Interviewer: Which surface of the target does the binder cover?

Designer: A patch of helices and neighboring loops on a bacterial colicin D immunity protein domain-containing protein. All structures and binding outcomes here are computed predictions, not measurements.

Interviewer: The target sequence is: MRPARSESMSNDVADYVGLIRAFTSGKISARRFEEQYMAMFKAATRHFPEPIYEILNDLFLDCDEYVADPDLRDEDDLDDQQLHERATQALTKLETGPTTN

The starting design, a 93-residue minibinder, is: PYYELLAERIRGNRSARRRFSRRVSLIARRLGGSASEEQVEEILKRIFERYGEKFFPEIPESDEELERALEEALSQKEFYISLERVVEEALAQ

In silico complex, binder last:
Amino acid sequence: MRPARSESMSNDVADYVGLIRAFTSGKISARRFEEQYMAMFKAATRHFPEPIYEILNDLFLDCDEYVADPDLRDEDDLDDQQLHERATQALTKLETGPTTN
Amino acid sequence: PYYELLAERIRGNRSARRRFSRRVSLIARRLGGSASEEQVEEILKRIFERYGEKFFPEIPESDEELERALEEALSQKEFYISLERVVEEALAQ
């Protein structure tokens, strides 16, 4: 028996912390992080507590402003290092800021 | 209809129009294309026709309120998804 997977993707905060940590620790590139993070957040159907949602949504907006190709990037776009800084800030907030279940 | 008035309000506010156009441009680039001025205009009309009442339940009374309401909508995942769909449709034409 195979469970129905697509509709009930797990989007626990732990899943987000794991993905962000993979990026900030160098396990995945900024381009891959942006793709996976945006896909995960767009698919999320859970209602997160507001402080957590705000952190995750802010990082989503940072991913939205990230442009991997420097030839396409303009002054308002984020580069790899800037996205890394934003992800690091989000991780810190998730690990030390609002503690929710 | 009120959603046409809302789209005209954004079109007529230089700051709001530039902010909307930039977000459309970023989405279009991520989808592998680019949006012309005519496409941005079509996207603007379509997004508010389909989703304007959901994300802008009242017409803002001032330019500052309009700009703030647009920023609030642009900060929402659901608006991003809706806008991405409209942009994708426009680029496929």

What happens with the binder mutations R30->A in helix 2 and L74->K in helix 4?

Designer: The variant is predicted to bind worse, so the starting design remains the incumbent, the best so far. Neither can be placed reliably on the target, leaving no contacts to explain the difference.

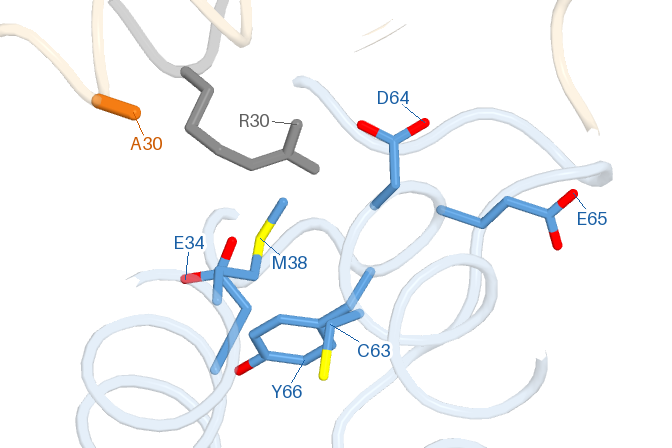
R30->A near target E34, M38 and D64, with the old side chain gray, the new one orange and target residues blue. In every panel, a dashed line is a polar contact in that particular model; the text follows the consensus of the predictions, so the two can differ.

Interviewer: And S75->E in helix 4 with K77->Y in helix 5?

Designer: That pair is predicted to be helpful, and both mutations carry forward. A defined pose appears, with a backbone hydrogen bond between binder E75 and target N57, while binder Y77 rests against target F41, R46 and F60. An aromatic ring plausibly suits those phenylalanines better than a charged lysine, although either mutation could contribute.

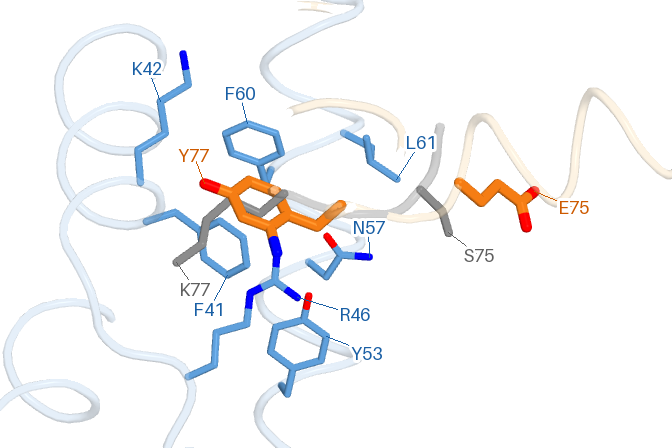
K77->Y and S75->E beside target F41, R46, N57 and F60.

Interviewer: What about adding L26->K in helix 2 and Y80->W in helix 5?

Designer: The modelled interaction gets stronger, making this the incumbent. Binder L26 only grazed target D64, E65 and V67, whereas lysine forms a salt bridge to D77 and a hydrogen bond to the E65 backbone. Binder W80 keeps tyrosine's contacts with target F60 and D64, including the D64 hydrogen bond, and extends to M38, K42 and L61. Binder Y77 also gains a backbone hydrogen bond to target N57. Complementary charge and broader packing may both help.

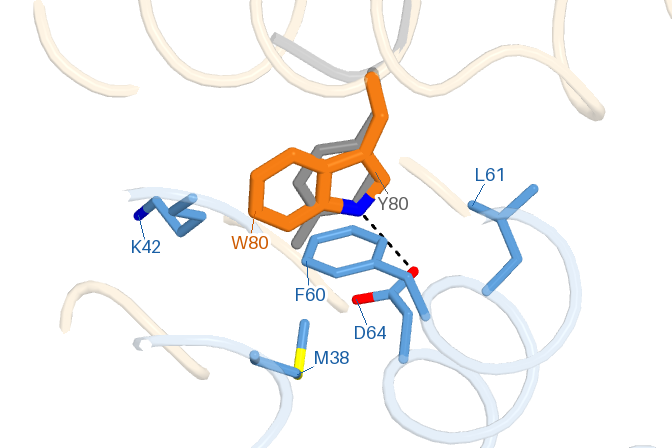
Y80->W among target M38, K42, F60, L61 and D64.

Interviewer: How do R23->Y and R30->Y, both in helix 2, fare?

Designer: This is expected to be a far weaker binder, with no dependable pose. In the incumbent, R23 forms salt bridges with target D64 and E65. Binder R30 pairs with target E34 and D64, lies against M38 and hydrogen-bonds to the backbone of C63 and D64. Neutral tyrosines cannot replace those charge pairs, which probably explains the loss.

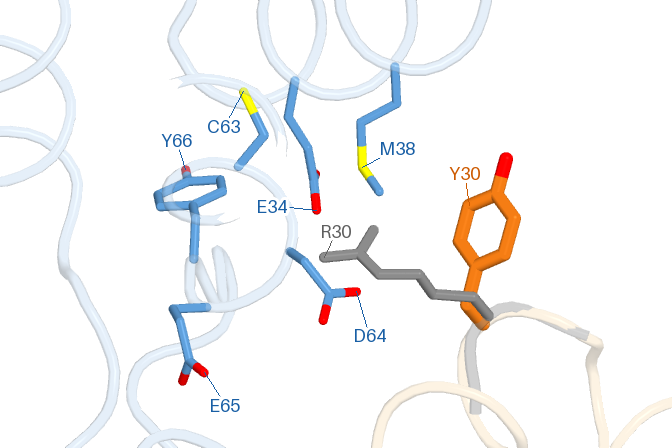
R30->Y overlaid on the earlier design's pose, near target E34, M38, C63 and D64.

Interviewer: What comes of E75->Q with Y77->W?

Designer: Predicted binding is much worse, and the contacts hardly explain it. Binder Q75 retains the backbone bond to target N57 and adds packing with L61. Binder W77 meets target F41, K42 and F60, as the incumbent's tyrosine does, plus R46. Binder W80 does lose target L61, so the bulkier ring may shift the fit.

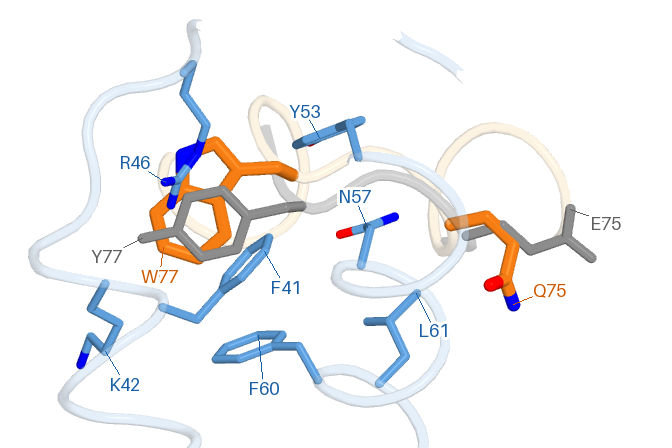
Y77->W and E75->Q with target F41, K42, R46, N57, F60 and L61.

Interviewer: And A35->P, in a binder loop, with Y77->R?

Designer: Together they are predicted to be very harmful. Position 35 makes no lasting target contact either way. Binder R77 hydrogen-bonds to the target backbone at F41, K42 and A44 and leans on F41 and Y53, but gives up F60 and the N57 bond. Target L61 also trades contact with binder W80 for E75. The new polar bonds may be poor compensation for aromatic packing, though proline could also disturb the loop.

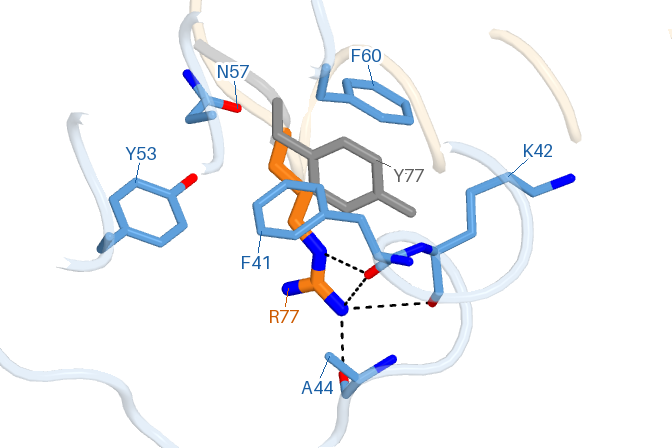
Y77->R near target F41, K42, A44, Y53 and F60.

Interviewer: What about L74->I with Y77->A?

Designer: The modelled interaction gets far weaker, and the pose becomes uncertain. Binder L74 only brushed target L61, while Y77 covered F41, K42 and F60. Alanine is too short to fill that space, a likely cause, but isoleucine's effect cannot be separated.

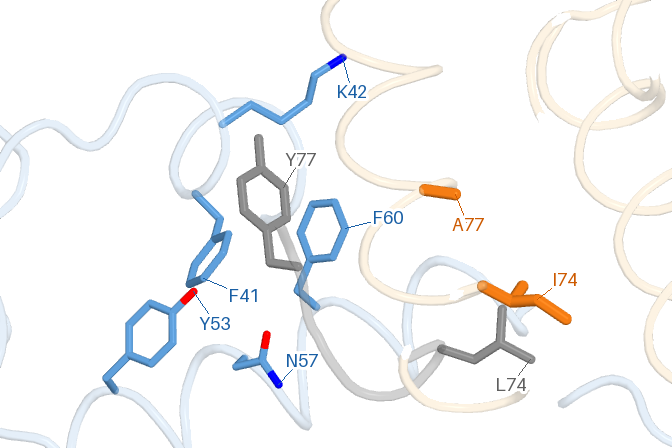
Y77->A and L74->I superimposed on the earlier design's pose, with target F41, K42 and F60.

Interviewer: Suppose the mutations are R29->H in helix 2 and I81->S in helix 5.

Designer: That variant is expected to be a weaker binder. Binder R29 skimmed target V67 and L72, and histidine keeps only the faint L72 contact. Serine loses isoleucine's light touch on target K42. Such marginal contacts explain little, though both replacements generally favor helices less.

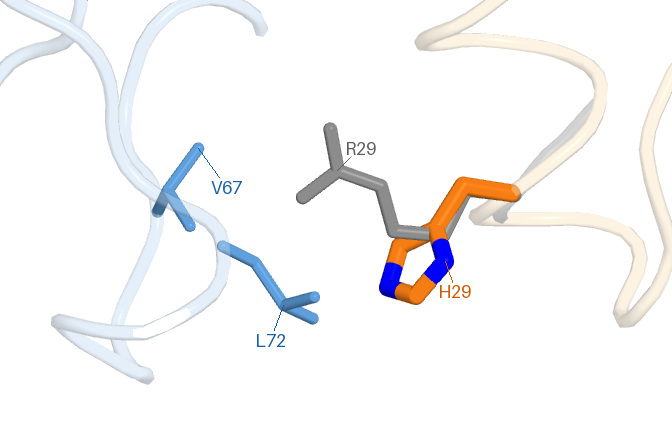
R29->H beside target V67 and L72.

Interviewer: How does L74->I do alongside W80->Y?

Designer: It is predicted to bind much worse. Binder I74 grazes target L61 just as leucine did. Binder Y80 keeps target F60 and D64 but no longer reaches M38, K42 or L61, and binder Y77 loses its backbone bond to target N57. This suggests that tryptophan's larger surface matters, although the beta-branched isoleucine might also strain its helix.

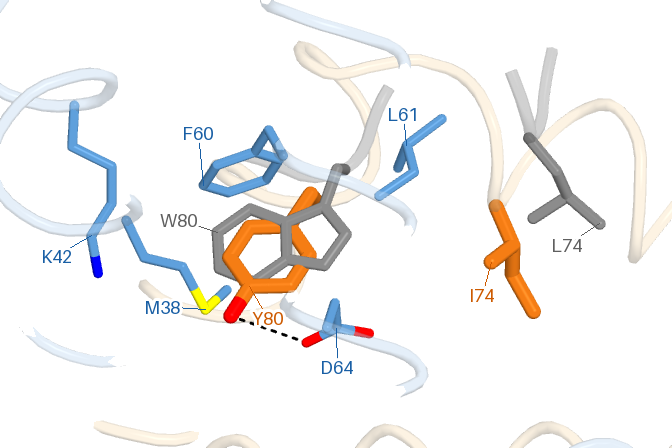
W80->Y and L74->I with target M38, K42, F60, L61 and D64.

Interviewer: What do R22->L and R30->K do in helix 2?

Designer: They are predicted to be highly harmful, leaving no well-defined pose. Binder R22 formed salt bridges with target E65, D74 and D77 and a hydrogen bond to the D76 backbone, none of which leucine's side chain can supply. Binder K30 stays positive but lacks arginine's broad, hydrogen-bonding guanidinium group. Either loss could be responsible.

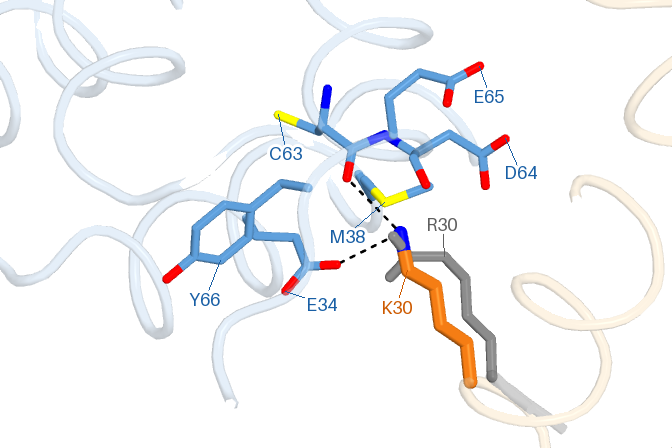
R30->K near target E34, M38, C63 and D64.

Interviewer: And R22->K with L74->M?

Designer: This variant is predicted to bind better and becomes the incumbent. Binder K22 forms salt bridges with target D74, D76 and D77, leaving E65, while binder M74 still only skims target L61. Some contacts disappear: binder R23 with target E65, binder W80 with target L61, and the backbone bond from binder Y77 to target N57. Lysine may fit the acidic loop better, or methionine may settle the binder's own packing. The contacts do not decide it.

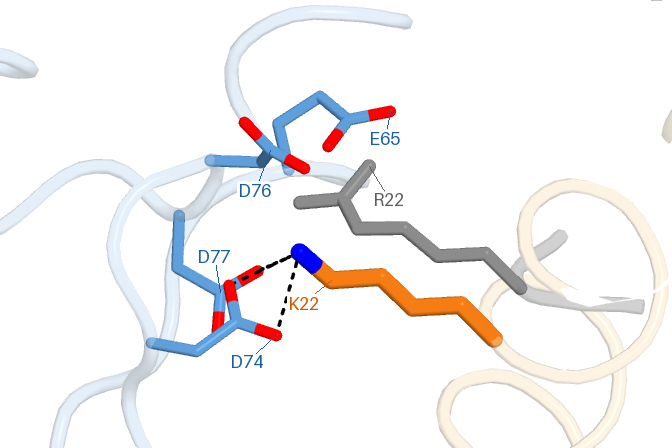
R22->K beside target E65, D74, D76 and D77.

Interviewer: What follows from F48->M in helix 3 and R85->E in helix 5?

Designer: They are predicted to be harmless, with binding about unchanged, so the incumbent stays. Neither position holds a steady target contact before or after. Binder R18 gains salt bridges to target D74 and D76, without evident net benefit.

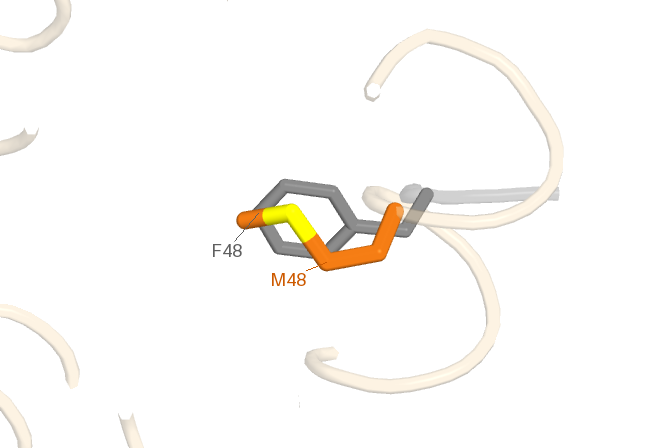
F48->M, with no target residue close enough to be drawn.

Interviewer: How about R23->E with I81->Q?

Designer: A far weaker binder is expected, and its placement is unresolved. Binder R23 paired with target D64, so glutamate would replace attraction with repulsion. That seems the likelier cause, since binder I81 had only a glancing contact with target K42.

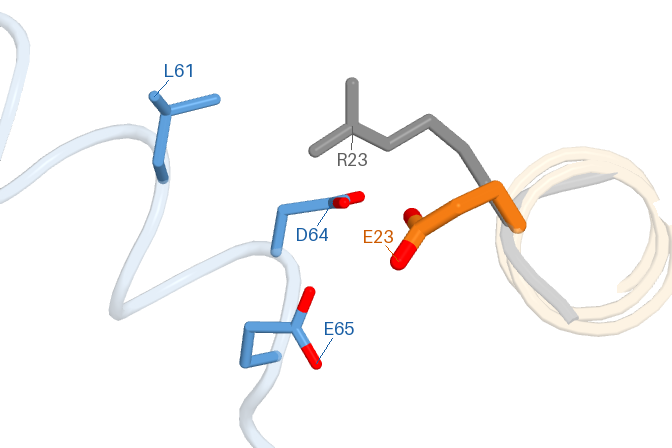
R23->E laid onto the earlier design's pose, near target L61, D64 and E65.

Interviewer: And K22->N together with W80->D?

Designer: The modelled interaction weakens greatly, and no reliable pose remains. Asparagine removes the charge that paired with target D74, D76 and D77. Aspartate removes the ring spanning target M38, K42 and F60 and would put a negative charge beside D64. Both plausibly hurt.

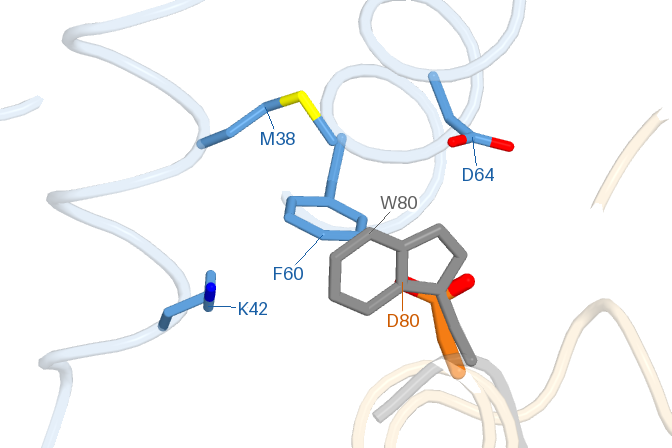
W80->D overlaid on the earlier design's pose, with target M38, K42, F60 and D64.

Interviewer: What is the outcome for K26->R and Y77->Q?

Designer: The variant is predicted to bind worse. Binder R26 keeps the salt bridge to target D77, moves its other salt bridge and backbone bond from E65 to D64, and adds packing that reaches V67. Binder R18 and R29 gain contacts with target D76 and L72, respectively. Binder Q77, however, retains only target F41, and losing K42 and F60 may outweigh those additions.

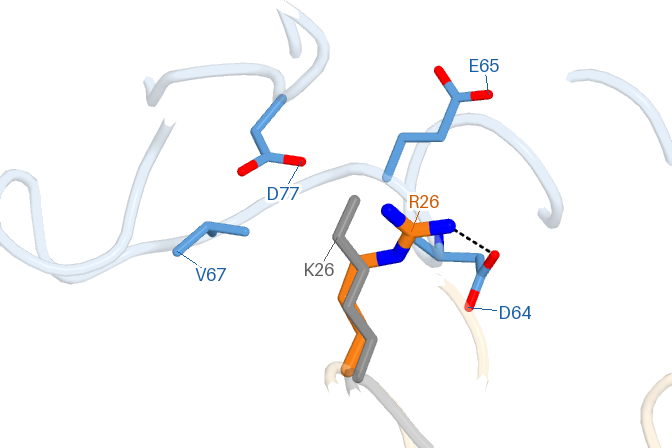
K26->R among target D64, E65, V67 and D77.

Interviewer: What about R23->K with Y77->F?

Designer: Predicted binding is about the same, and the incumbent is kept. Binder K23 pairs with target D64 and adds E65, while binder R18 picks up target D76. Binder F77 preserves the packing against target F41, K42 and F60, suggesting that the ring matters more than tyrosine's hydroxyl.

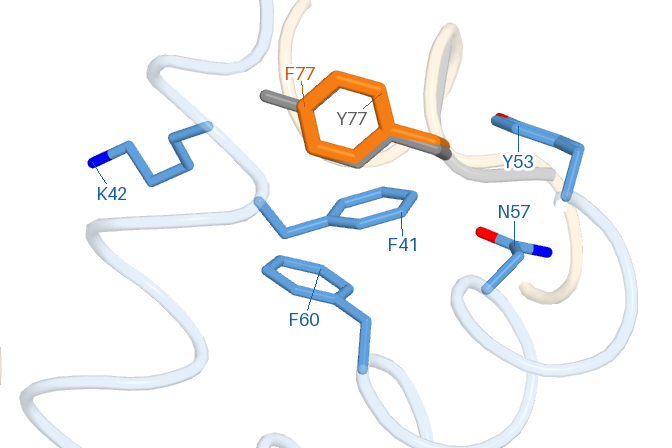
Y77->F beside target F41, K42 and F60.

Interviewer: And R29->I with Y77->E?

Designer: That combination is predicted to be very harmful, with no trustworthy pose. Binder R29 was peripheral, lightly touching target V67 and L72. The larger problem is probably binder E77, which offers a carboxylate to target F41 and F60, where burying a charge would be costly.

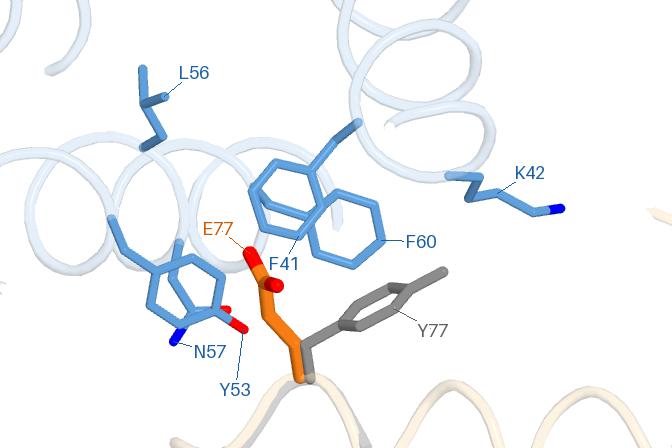
Y77->E superimposed on the earlier design's pose, near target F41, K42, Y53 and F60.

Interviewer: How do R19->I in helix 2 and M74->A fare?

Designer: The modelled interaction gets much weaker, and the binder has no settled position. Isoleucine cannot maintain the salt bridge from binder R19 to target E65. Binder M74 scarcely reached target L61, but shortening it might loosen the fold, so the cause remains ambiguous.

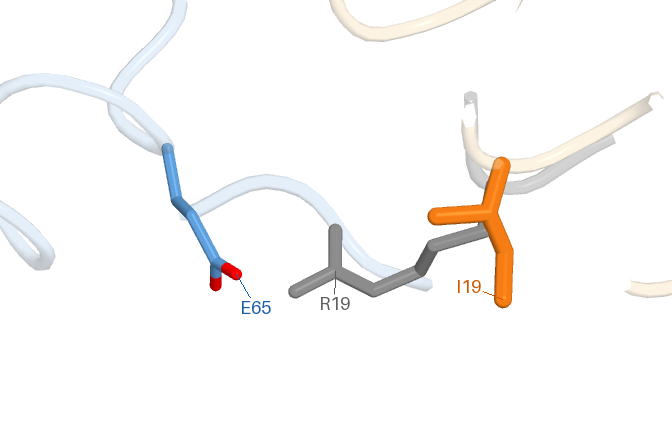
R19->I beside target E65.

Interviewer: Which design is best overall?

Designer: The one carrying R22->K, L26->K, L74->M, S75->E, K77->Y and Y80->W. It is expected to be a far stronger binder than the start, and its interface is predicted with confidence.

Its sequence is: PYYELLAERIRGNRSARRRFSKRVSKIARRLGGSASEEQVEEILKRIFERYGEKFFPEIPESDEELERALEEAMEQYEFWISLERVVEEALAQ

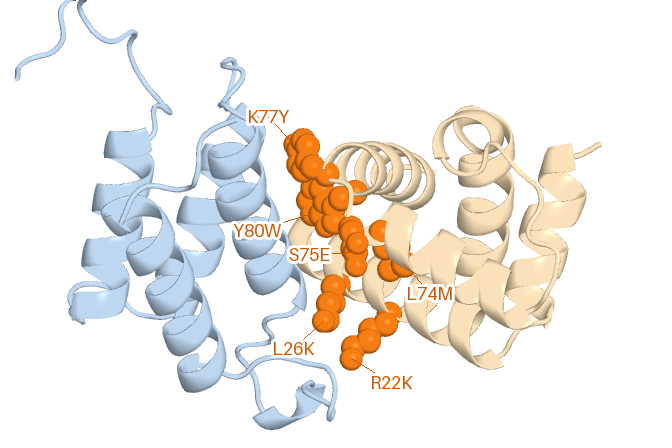
The whole final complex, with the target pale blue, the binder pale orange and side chains that differ from the start as orange spheres.

Interviewer: So what does this target want from a binder?

Designer: The predictions favor a positively charged helix face next to aromatic packing. Along binder helix 2, R19 meets target E65, K22 meets the loop of D74, D76 and D77, R23 meets D64, K26 meets E65 and D77, and R30 spans E34 and D64. Lysine appears acceptable at binder position 23, while arginine is the safer choice at 30.

On helix 5, they favor tyrosine or phenylalanine at 77 against target F41, K42 and F60, and tryptophan at 80 across M38, K42, F60 and D64. Binder E75 adds a backbone bond to target N57, and binder E84 a salt bridge to target K42. Methionine is retained at binder position 74, though its role is unclear.

Because the mutations come in pairs, these individual preferences are inferences. With that limit, the predictions argue against neutralizing or reversing the interface charges on helix 2, shrinking W80, or giving position 77 a small, charged, nonaromatic polar or oversized side chain.